Substitutions in a minibinder against a Tsarbombavirus tail assembly chaperone

Target, the tail assembly chaperone: MSENFNNEMPDLNKKSQEELEQEKKQEERQVIDRLIRGVNDTYIKEYDLPEYDLKFTIKIKAPNAIQMARIHAETSRYLGGTNVYQSEYILIVYQTLSTLKICGIDVPEFLKKEEELYNLEIVFTIGRDFINWLDTFRR

Starting binder, 79 residues: GGREELKDRLRMWKEDAEKMLRLVQQQPDNPQVKKKAAFQVDFYSNQLKFMRKLLGDDEEARRIMARIVELHEQIRALL

A model of the two together, with the target as the first chain:
């Protein structure tokens, strides 16, 4: 069964103010280290989309700079070099397909068979969620 | 997501069509803008088929989708 994997807050019973501040600083350092060094984080999200009768899991390794360049090149291939004028919705759809191709882990088959992928709203939803996750690193 | 999220998506697609119509009107002699407008209209026209299946019984969604089609017709007339 799918689980919506959100990080739960740790149990903070009896933690001092100093302990909470140290945990916060440590988390901030880990975020900075990931942004600078490209630490190998993996995004995982479970989807239950009853309007489509679909349940699946998305796993995406956080792209490094070289992988981001490949993702942009593949996105441009889908769009025939028209990226500058395309809407955000269209850009997210094709960038997400490109991201899944280059950095996806165990990608569901329906997302890999492009000739059978007609409804792209699911791709947008995945991409929006992944972009929101990536934004937590770039702060 | 849910039905209300899909209606928000239709409002987004309408805004995209409005922006594209303005861009085509502002740059009527730019072939790159015309090429990209044709791509966008074809993309959303194709995706509207699935929204009709999901939201076809929703009167607000039908009005938004009809407006998108009208905007697309205006864009195509300028291409």
């Amino acid at each position: 069964m799918s689980e919506n994997f959100n990080n739960e807050m740790p149990d903070l019973n009896k933690k001092s103010q100093e302990e909470l501040e140290q945990e916060k600083k440590q988390e901030e350092r880990q975020v900075i280290d990931r942004l600078i060094r490209g630490v190998n984080d993996t995004y995982i999200k479970e989807y239950d989309l009853p309007e489509y009768d679909l349940k699946f899991t998305i796993k995406i390794k956080a792209p490094n700079a070289i992988q981001m360049a490949r993702i942009h090149a593949e996105t441009s291939r889908y769009l025939g070099g028209t990226n500058v004028y395309q809407s955000e919705y269209i850009l997210i759809v094709y960038q997400t397909l490109s991201t899944l191709k280059i950095c996806g882990i165990d990608v569901p088959e329906f997302l890999k068979k492009e000739e059978e992928l007609y409804n792209l709203e699911i791709v947008f939803t995945i991409g929006r969620d992944f972009i929101n996750w990536l934004d937590t690193f770039r702060r | 997501g849910g039905r209300e999220e899909l209606k928000d998506r239709l409002r987004m697609w309408k805004e995209d069509a409005e922006k594209m119509l303005r861009l085509v009107q502002q740059q009527p002699d730019n072939p790159q803008v015309k090429k990209k407008a044709a791509f966008q209209v074809d993309f959303y026209s194709n995706q509207l088929k699935f929204m009709r299946k999901l939201l076809g019984d929703d009167e607000e969604a039908r009005r938004i989708m009809a407006r998108i089609v009208e905007l697309h017709e205006q864009i195509r007339a300028l291409l």

The target site has a hydrophobic patch (Y89, I90, V93, Y94, L120, F124), bordered by loops around Q86 and Y118 and by charged E51, E121 and R128. The binder meets it mainly with helices 1 and 2. All structures and binding outcomes here are computational estimates, and none has been measured. Each candidate is made from, and compared with, the best design so far.

1. Q47→Y is predicted to underperform the starting design by a wide margin. Binder Q47, on helix 2, hydrogen-bonds to the backbone of target Y118 and L120. A bulky ring probably cannot reproduce the amide's bonds, and no reliable complex is modelled.

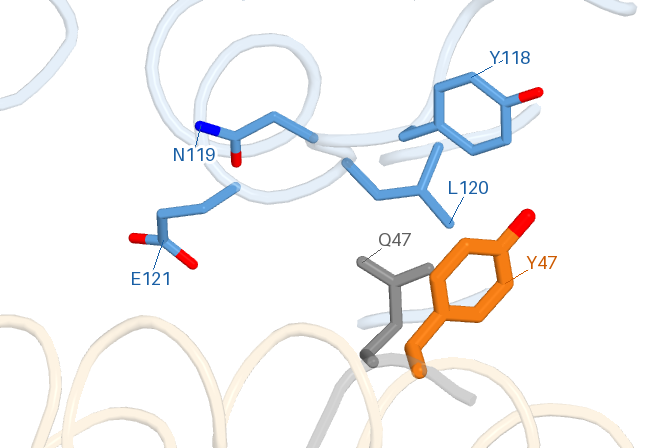
Q47→Y beside target Y118 to E121, with the old side chain gray, the new one orange and target residues blue. In every panel, a dashed line is a polar contact in that particular model; the text goes by what most predictions agree on, which may be fewer bonds.

2. Q47→K is predicted to be strongly unfavorable for binding, and the binder's placement becomes uncertain. Lysine is flexible but can only donate hydrogen bonds, suggesting that the target backbone here suits an amide, which can also accept them.

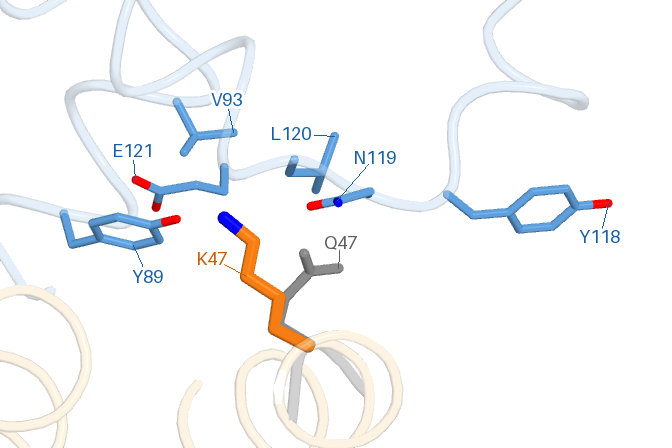
Q47→K overlaid on the earlier pose, near target Y118 and L120.

3. If G2→H, Y44→E and F50→L are tested together, they are expected to come out far behind the best design so far. H2, on helix 1, gains hydrogen bonds to target E51 and Y52. On helix 2, however, E44 loses tyrosine's bond to target S87 and its packing against Y89 and I90, while L50 keeps target N119 but loses Y118. The aromatic losses plausibly outweigh the new bonds.

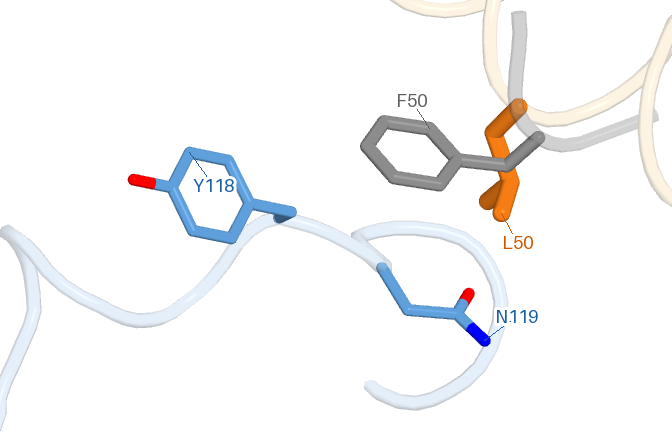
F50→L beside target Y118 and N119.

4. With Q47→I and L54→Y in place, predicted binding falls sharply. Isoleucine cannot make glutamine's side-chain hydrogen bonds, and tyrosine enlarges a helix 2 residue that lay against target Y52. Without a dependable model, the cause remains open.

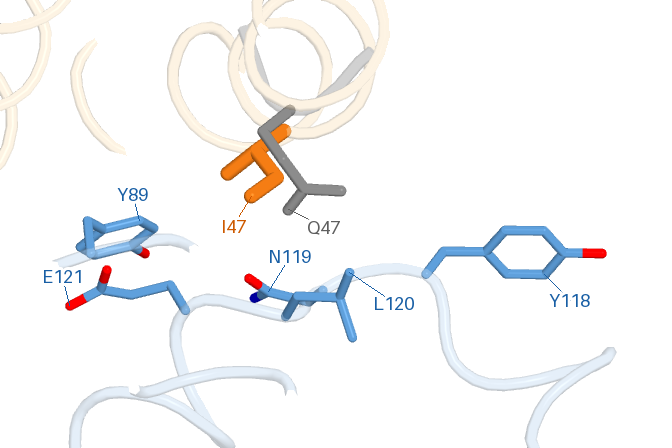
Q47→I near target Y118, N119 and L120.

5. The substitution set W13→L, F43→M and L54→N greatly underperforms the best design so far in the prediction. Binder W13 rested on target Y89, F43 spanned most of the hydrophobic patch, and L54 touched target Y52. Shrinking this nonpolar surface may explain why no clear binding mode emerges.

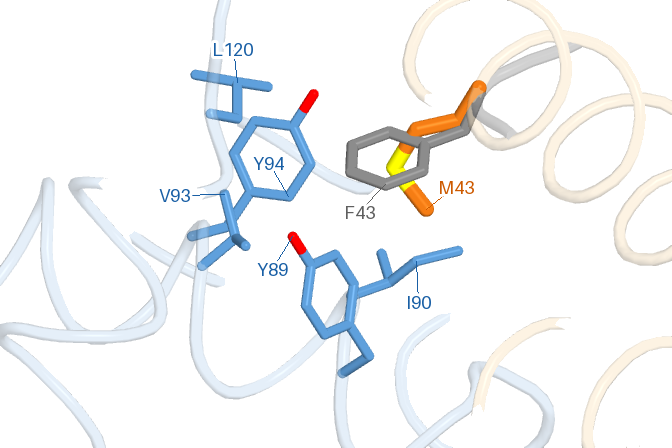
F43→M overlaid on the earlier pose, among target Y89, I90, V93, Y94 and L120.

6. V24→A, K36→H and N46→Q together are predicted to be neutral for binding and are not kept. H36, on helix 2, retains packing against target T82 and Y85 and adds a bond to the T82 backbone, without evident benefit. Binder positions 24 and 46 make little or no target contact in either form.

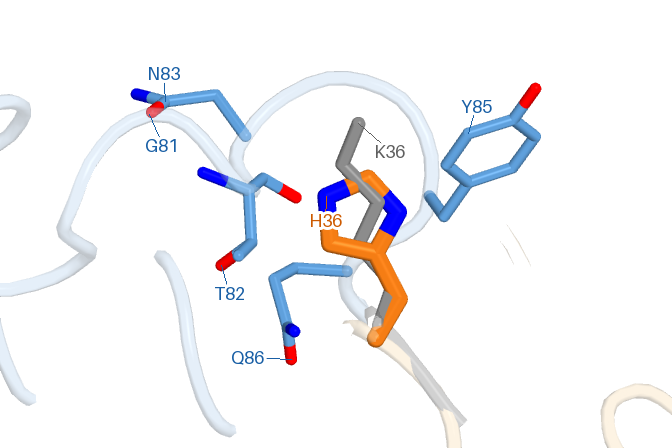
K36→H near target T82, Y85 and Q86.

7. If L6→H is tested, it is expected to come out ahead, and it is carried forward. On helix 1, leucine lay against target E121; histidine instead meets target E51 and Y52 and hydrogen-bonds to Y52. A polar ring seems better suited to this acidic rim.

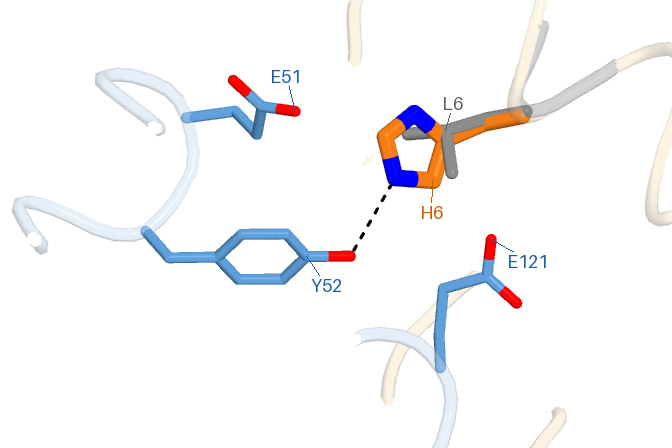
L6→H near target E51, Y52 and E121, with the old binder overlaid on the new pose.

8. With H6→R in place, predicted binding falls. Arginine forms a salt bridge with target E51 but gives up target Y52, and binder F39 loses target Q86. Engaging the tyrosine appears to matter more than matching the nearby charge.

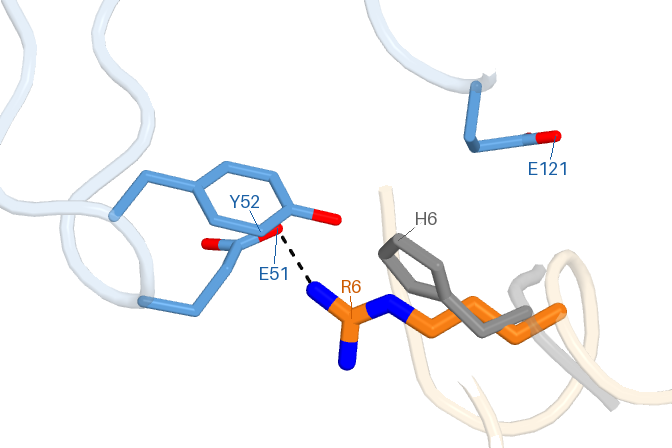
H6→R near target E51, Y52 and E121.

9. The pair F39→S and Y44→F is predicted to outperform the best design so far and is adopted. On helix 2, S39 gives up packing against target L79, Q86 and I90, while F44 keeps target Y89 and I90 but loses the bond to S87. The binder shifts, with D16 now bonding to target S87 and K36 to the target L79 backbone. That repositioning may compensate, since the local losses do not explain the gain.

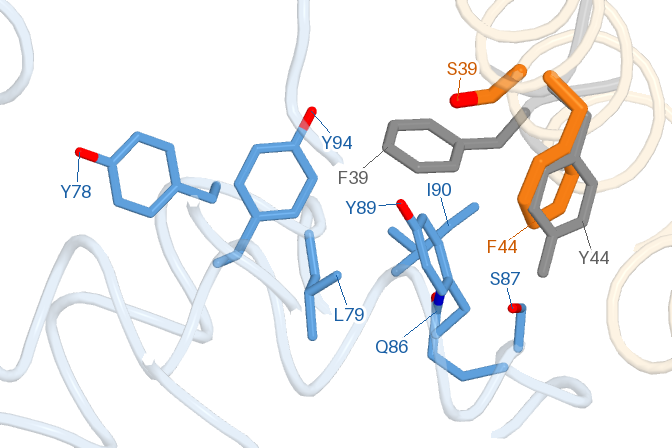
Y44→F and F39→S near target L79, S87, Y89 and I90.

10. M12→E, F43→V and Q47→I together are predicted to be highly unfavorable for binding. No trustworthy complex results. Likely liabilities are a charge where M12 touched target E88, Y89 and F124, a smaller side chain in the hydrophobic patch, and removal of the Q47 amide.

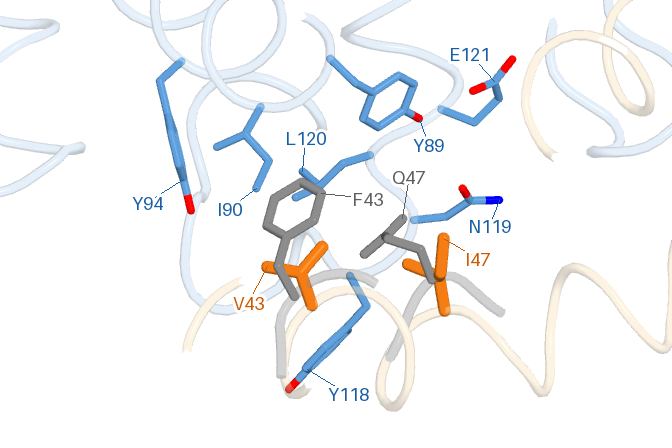
F43→V and Q47→I overlaid on the earlier pose, near target Y89, Y94, Y118 and L120.

11. If H6→L, E18→Q and K36→A are tested, they are expected to finish level with the best design so far, which is retained. L6 loses the bond to target Y52, and binder position 18 stays off the interface. A36 trades bonds to target L79 and Q86 for packing against T82 and Y85, while binder K35 gains target G80 and T82. Gains and losses may cancel.

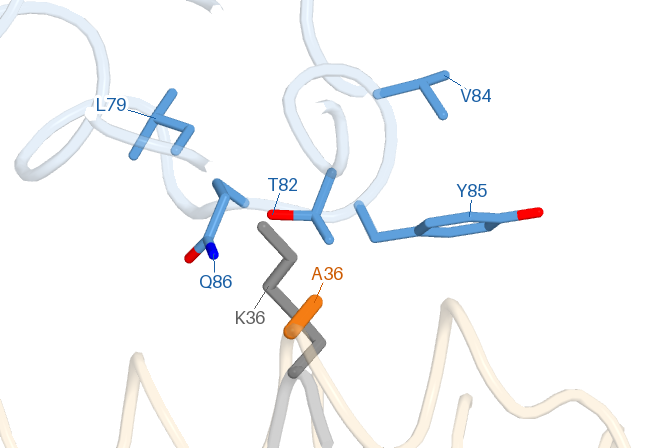
K36→A near target L79, T82, Y85 and Q86.

12. With L23→F and Q40→F in place, modelled binding falls. F23, on helix 1, reaches target V84 as well as Y85, but F40, on helix 2, touches target S87 instead of I90. Leaving that hydrophobic residue may be the cost.

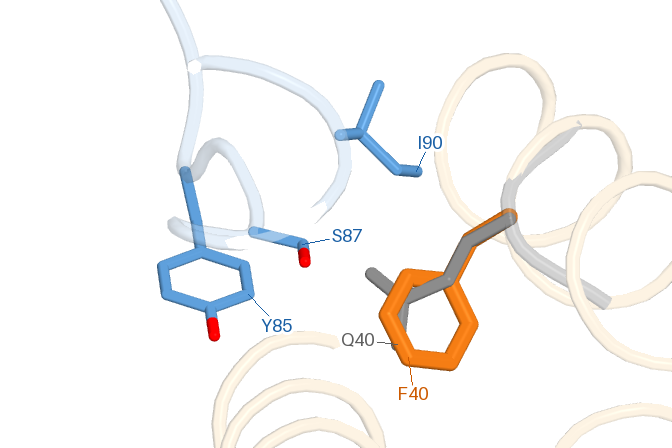
Q40→F near target Y85, S87 and I90.

13. The set R9→F, L23→P and L54→F is computed to underperform the best design so far badly, with no settled placement. F9 cannot keep arginine's salt bridge to target E121, proline may distort helix 1, and F54 adds bulk beside target E51 and Y52. Any of these could contribute.

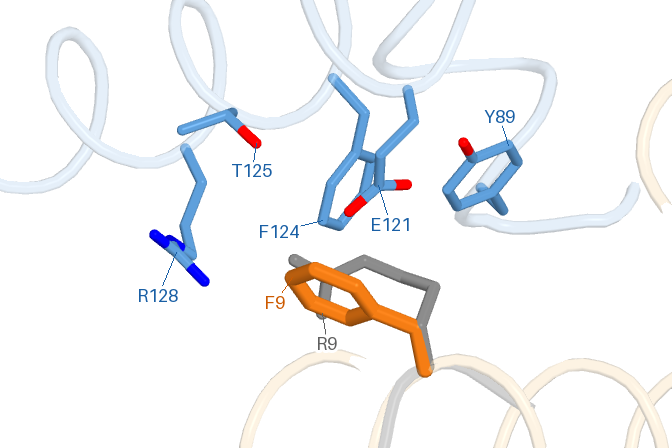
R9→F overlaid on the earlier pose, near target Y89, E121, F124 and R128.

14. W13→D, F43→Y and F50→K are predicted to be very unfavorable for binding. Charges replace the rings that met target Y89 and the Y118 loop, and position 43 brings a hydroxyl to the hydrophobic patch. Burying these groups is probably costly, though the new contacts cannot be assigned.

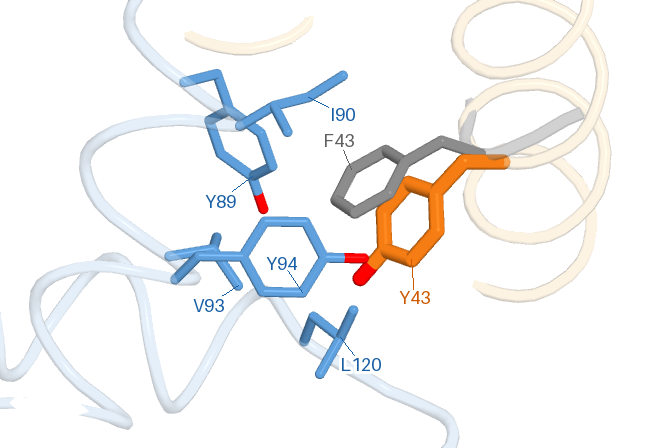
F43→Y overlaid on the earlier pose, among target Y89, V93, Y94 and L120.

15. If H6→L and F44→Y are tested, they are expected to trail the best design so far by a long way, and the modelled complex is unreliable. Leucine cannot bond to target Y52, and tyrosine returns a hydroxyl beside target S87. This candidate is simply the starting design with S39, so serine there seems tolerable only in certain combinations.

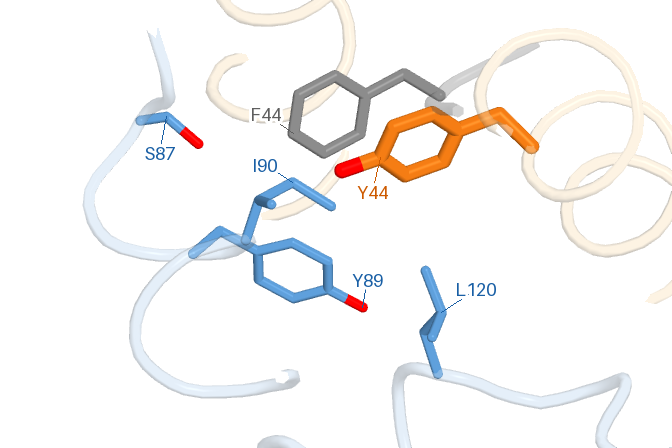
F44→Y near target S87, Y89 and I90.

16. With Q40→T and L54→R in place, predicted binding drops steeply. Threonine may be too short to reach target I90, and arginine may pack less well than leucine against target Y52, despite acidic E51 nearby. No credible structure distinguishes these explanations.

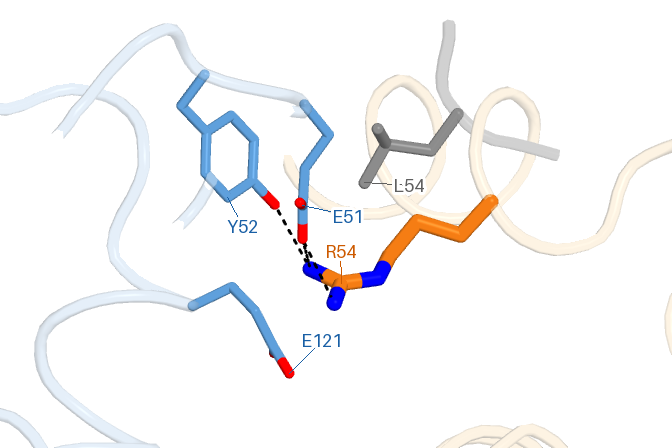
L54→R near target E51, Y52 and E121.

17. The set K36→A, S39→F and F44→Y is predicted to outperform the best design so far and is kept. F39 packs against target L79 and Y94, and Y44 regains its bond to target S87. A36 touches target T82 and bonds through its own backbone to target Q86, while binder K35 engages target G80 and T82. Only A36 distinguishes this design from candidate 7, suggesting that a small residue lets the target loop settle against helix 2.

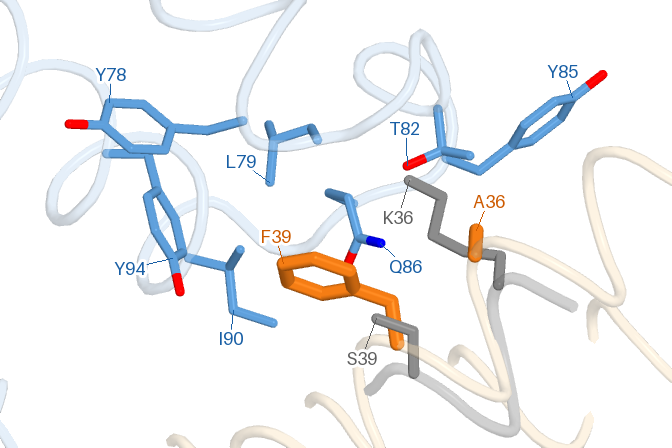
K36→A and S39→F near target L79, T82, Q86 and Y94.

18. Q32→T, F39→V and F43→W together are predicted to be strongly unfavorable for binding. T32 keeps target Y85 and adds T82, but V39 loses target L79 and Y94. W43 retains the patch contacts and adds a hydrogen bond to target Y94. Lost packing at 39 or crowding at 43 may outweigh these additions.

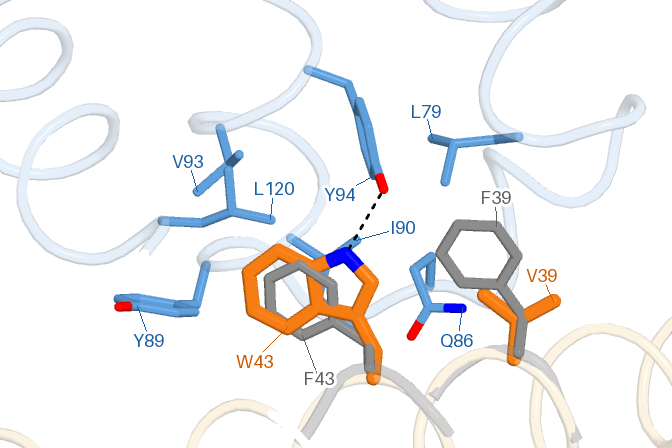
F43→W and F39→V near target L79, Y89, I90 and Y94.

19. If F39→L and F43→Y are tested, they are expected to land far behind the best design so far. Leucine removes the ring beside target L79 and Y94, and tyrosine may bury an unpaired hydroxyl in the patch. The binder cannot be placed with confidence, so both explanations are tentative.

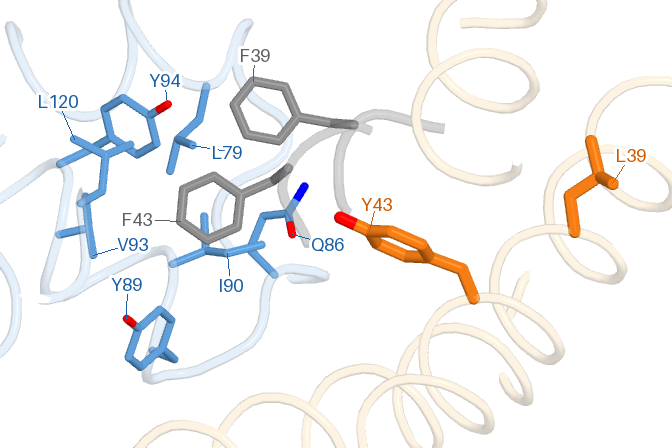
F43→Y and F39→L overlaid on the earlier pose, near target L79, V93, Y94 and L120.

The best design overall is candidate 17, which differs from the start by L6→H and K36→A. Its interface is confidently modelled, and its predicted binding is far better than that of the start.

Final binder: GGREEHKDRLRMWKEDAEKMLRLVQQQPDNPQVKKAAAFQVDFYSNQLKFMRKLLGDDEEARRIMARIVELHEQIRALL

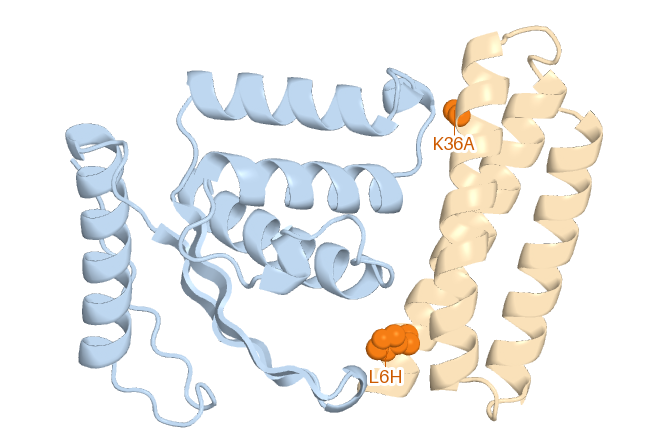
The final complex, with the target pale blue, the binder pale orange and the side chains from L6→H and K36→A as orange spheres.

The predictions favor an aromatic face on helix 2: F43 in the hydrophobic patch, F39 against target L79 and Y94, Y44 against target S87, Y89 and I90, and F50 on the target Y118 loop. Binder S39 with F44 is a workable alternative. They also favor glutamine at 47 for bonding to the target backbone and, alongside F39 and Y44, a small alanine at 36. On helix 1, histidine at 6 is preferred over leucine or arginine, apparently for its bond to target Y52, and the best design keeps R9 paired with target E121 and W13 against target Y89.

They disfavor replacing Q47, as single substitutions to tyrosine and lysine show. Every candidate that changes binder F43, Q40 or L54, or puts a charge in place of an interface ring, also has poorer predicted binding, although those changes always come with others.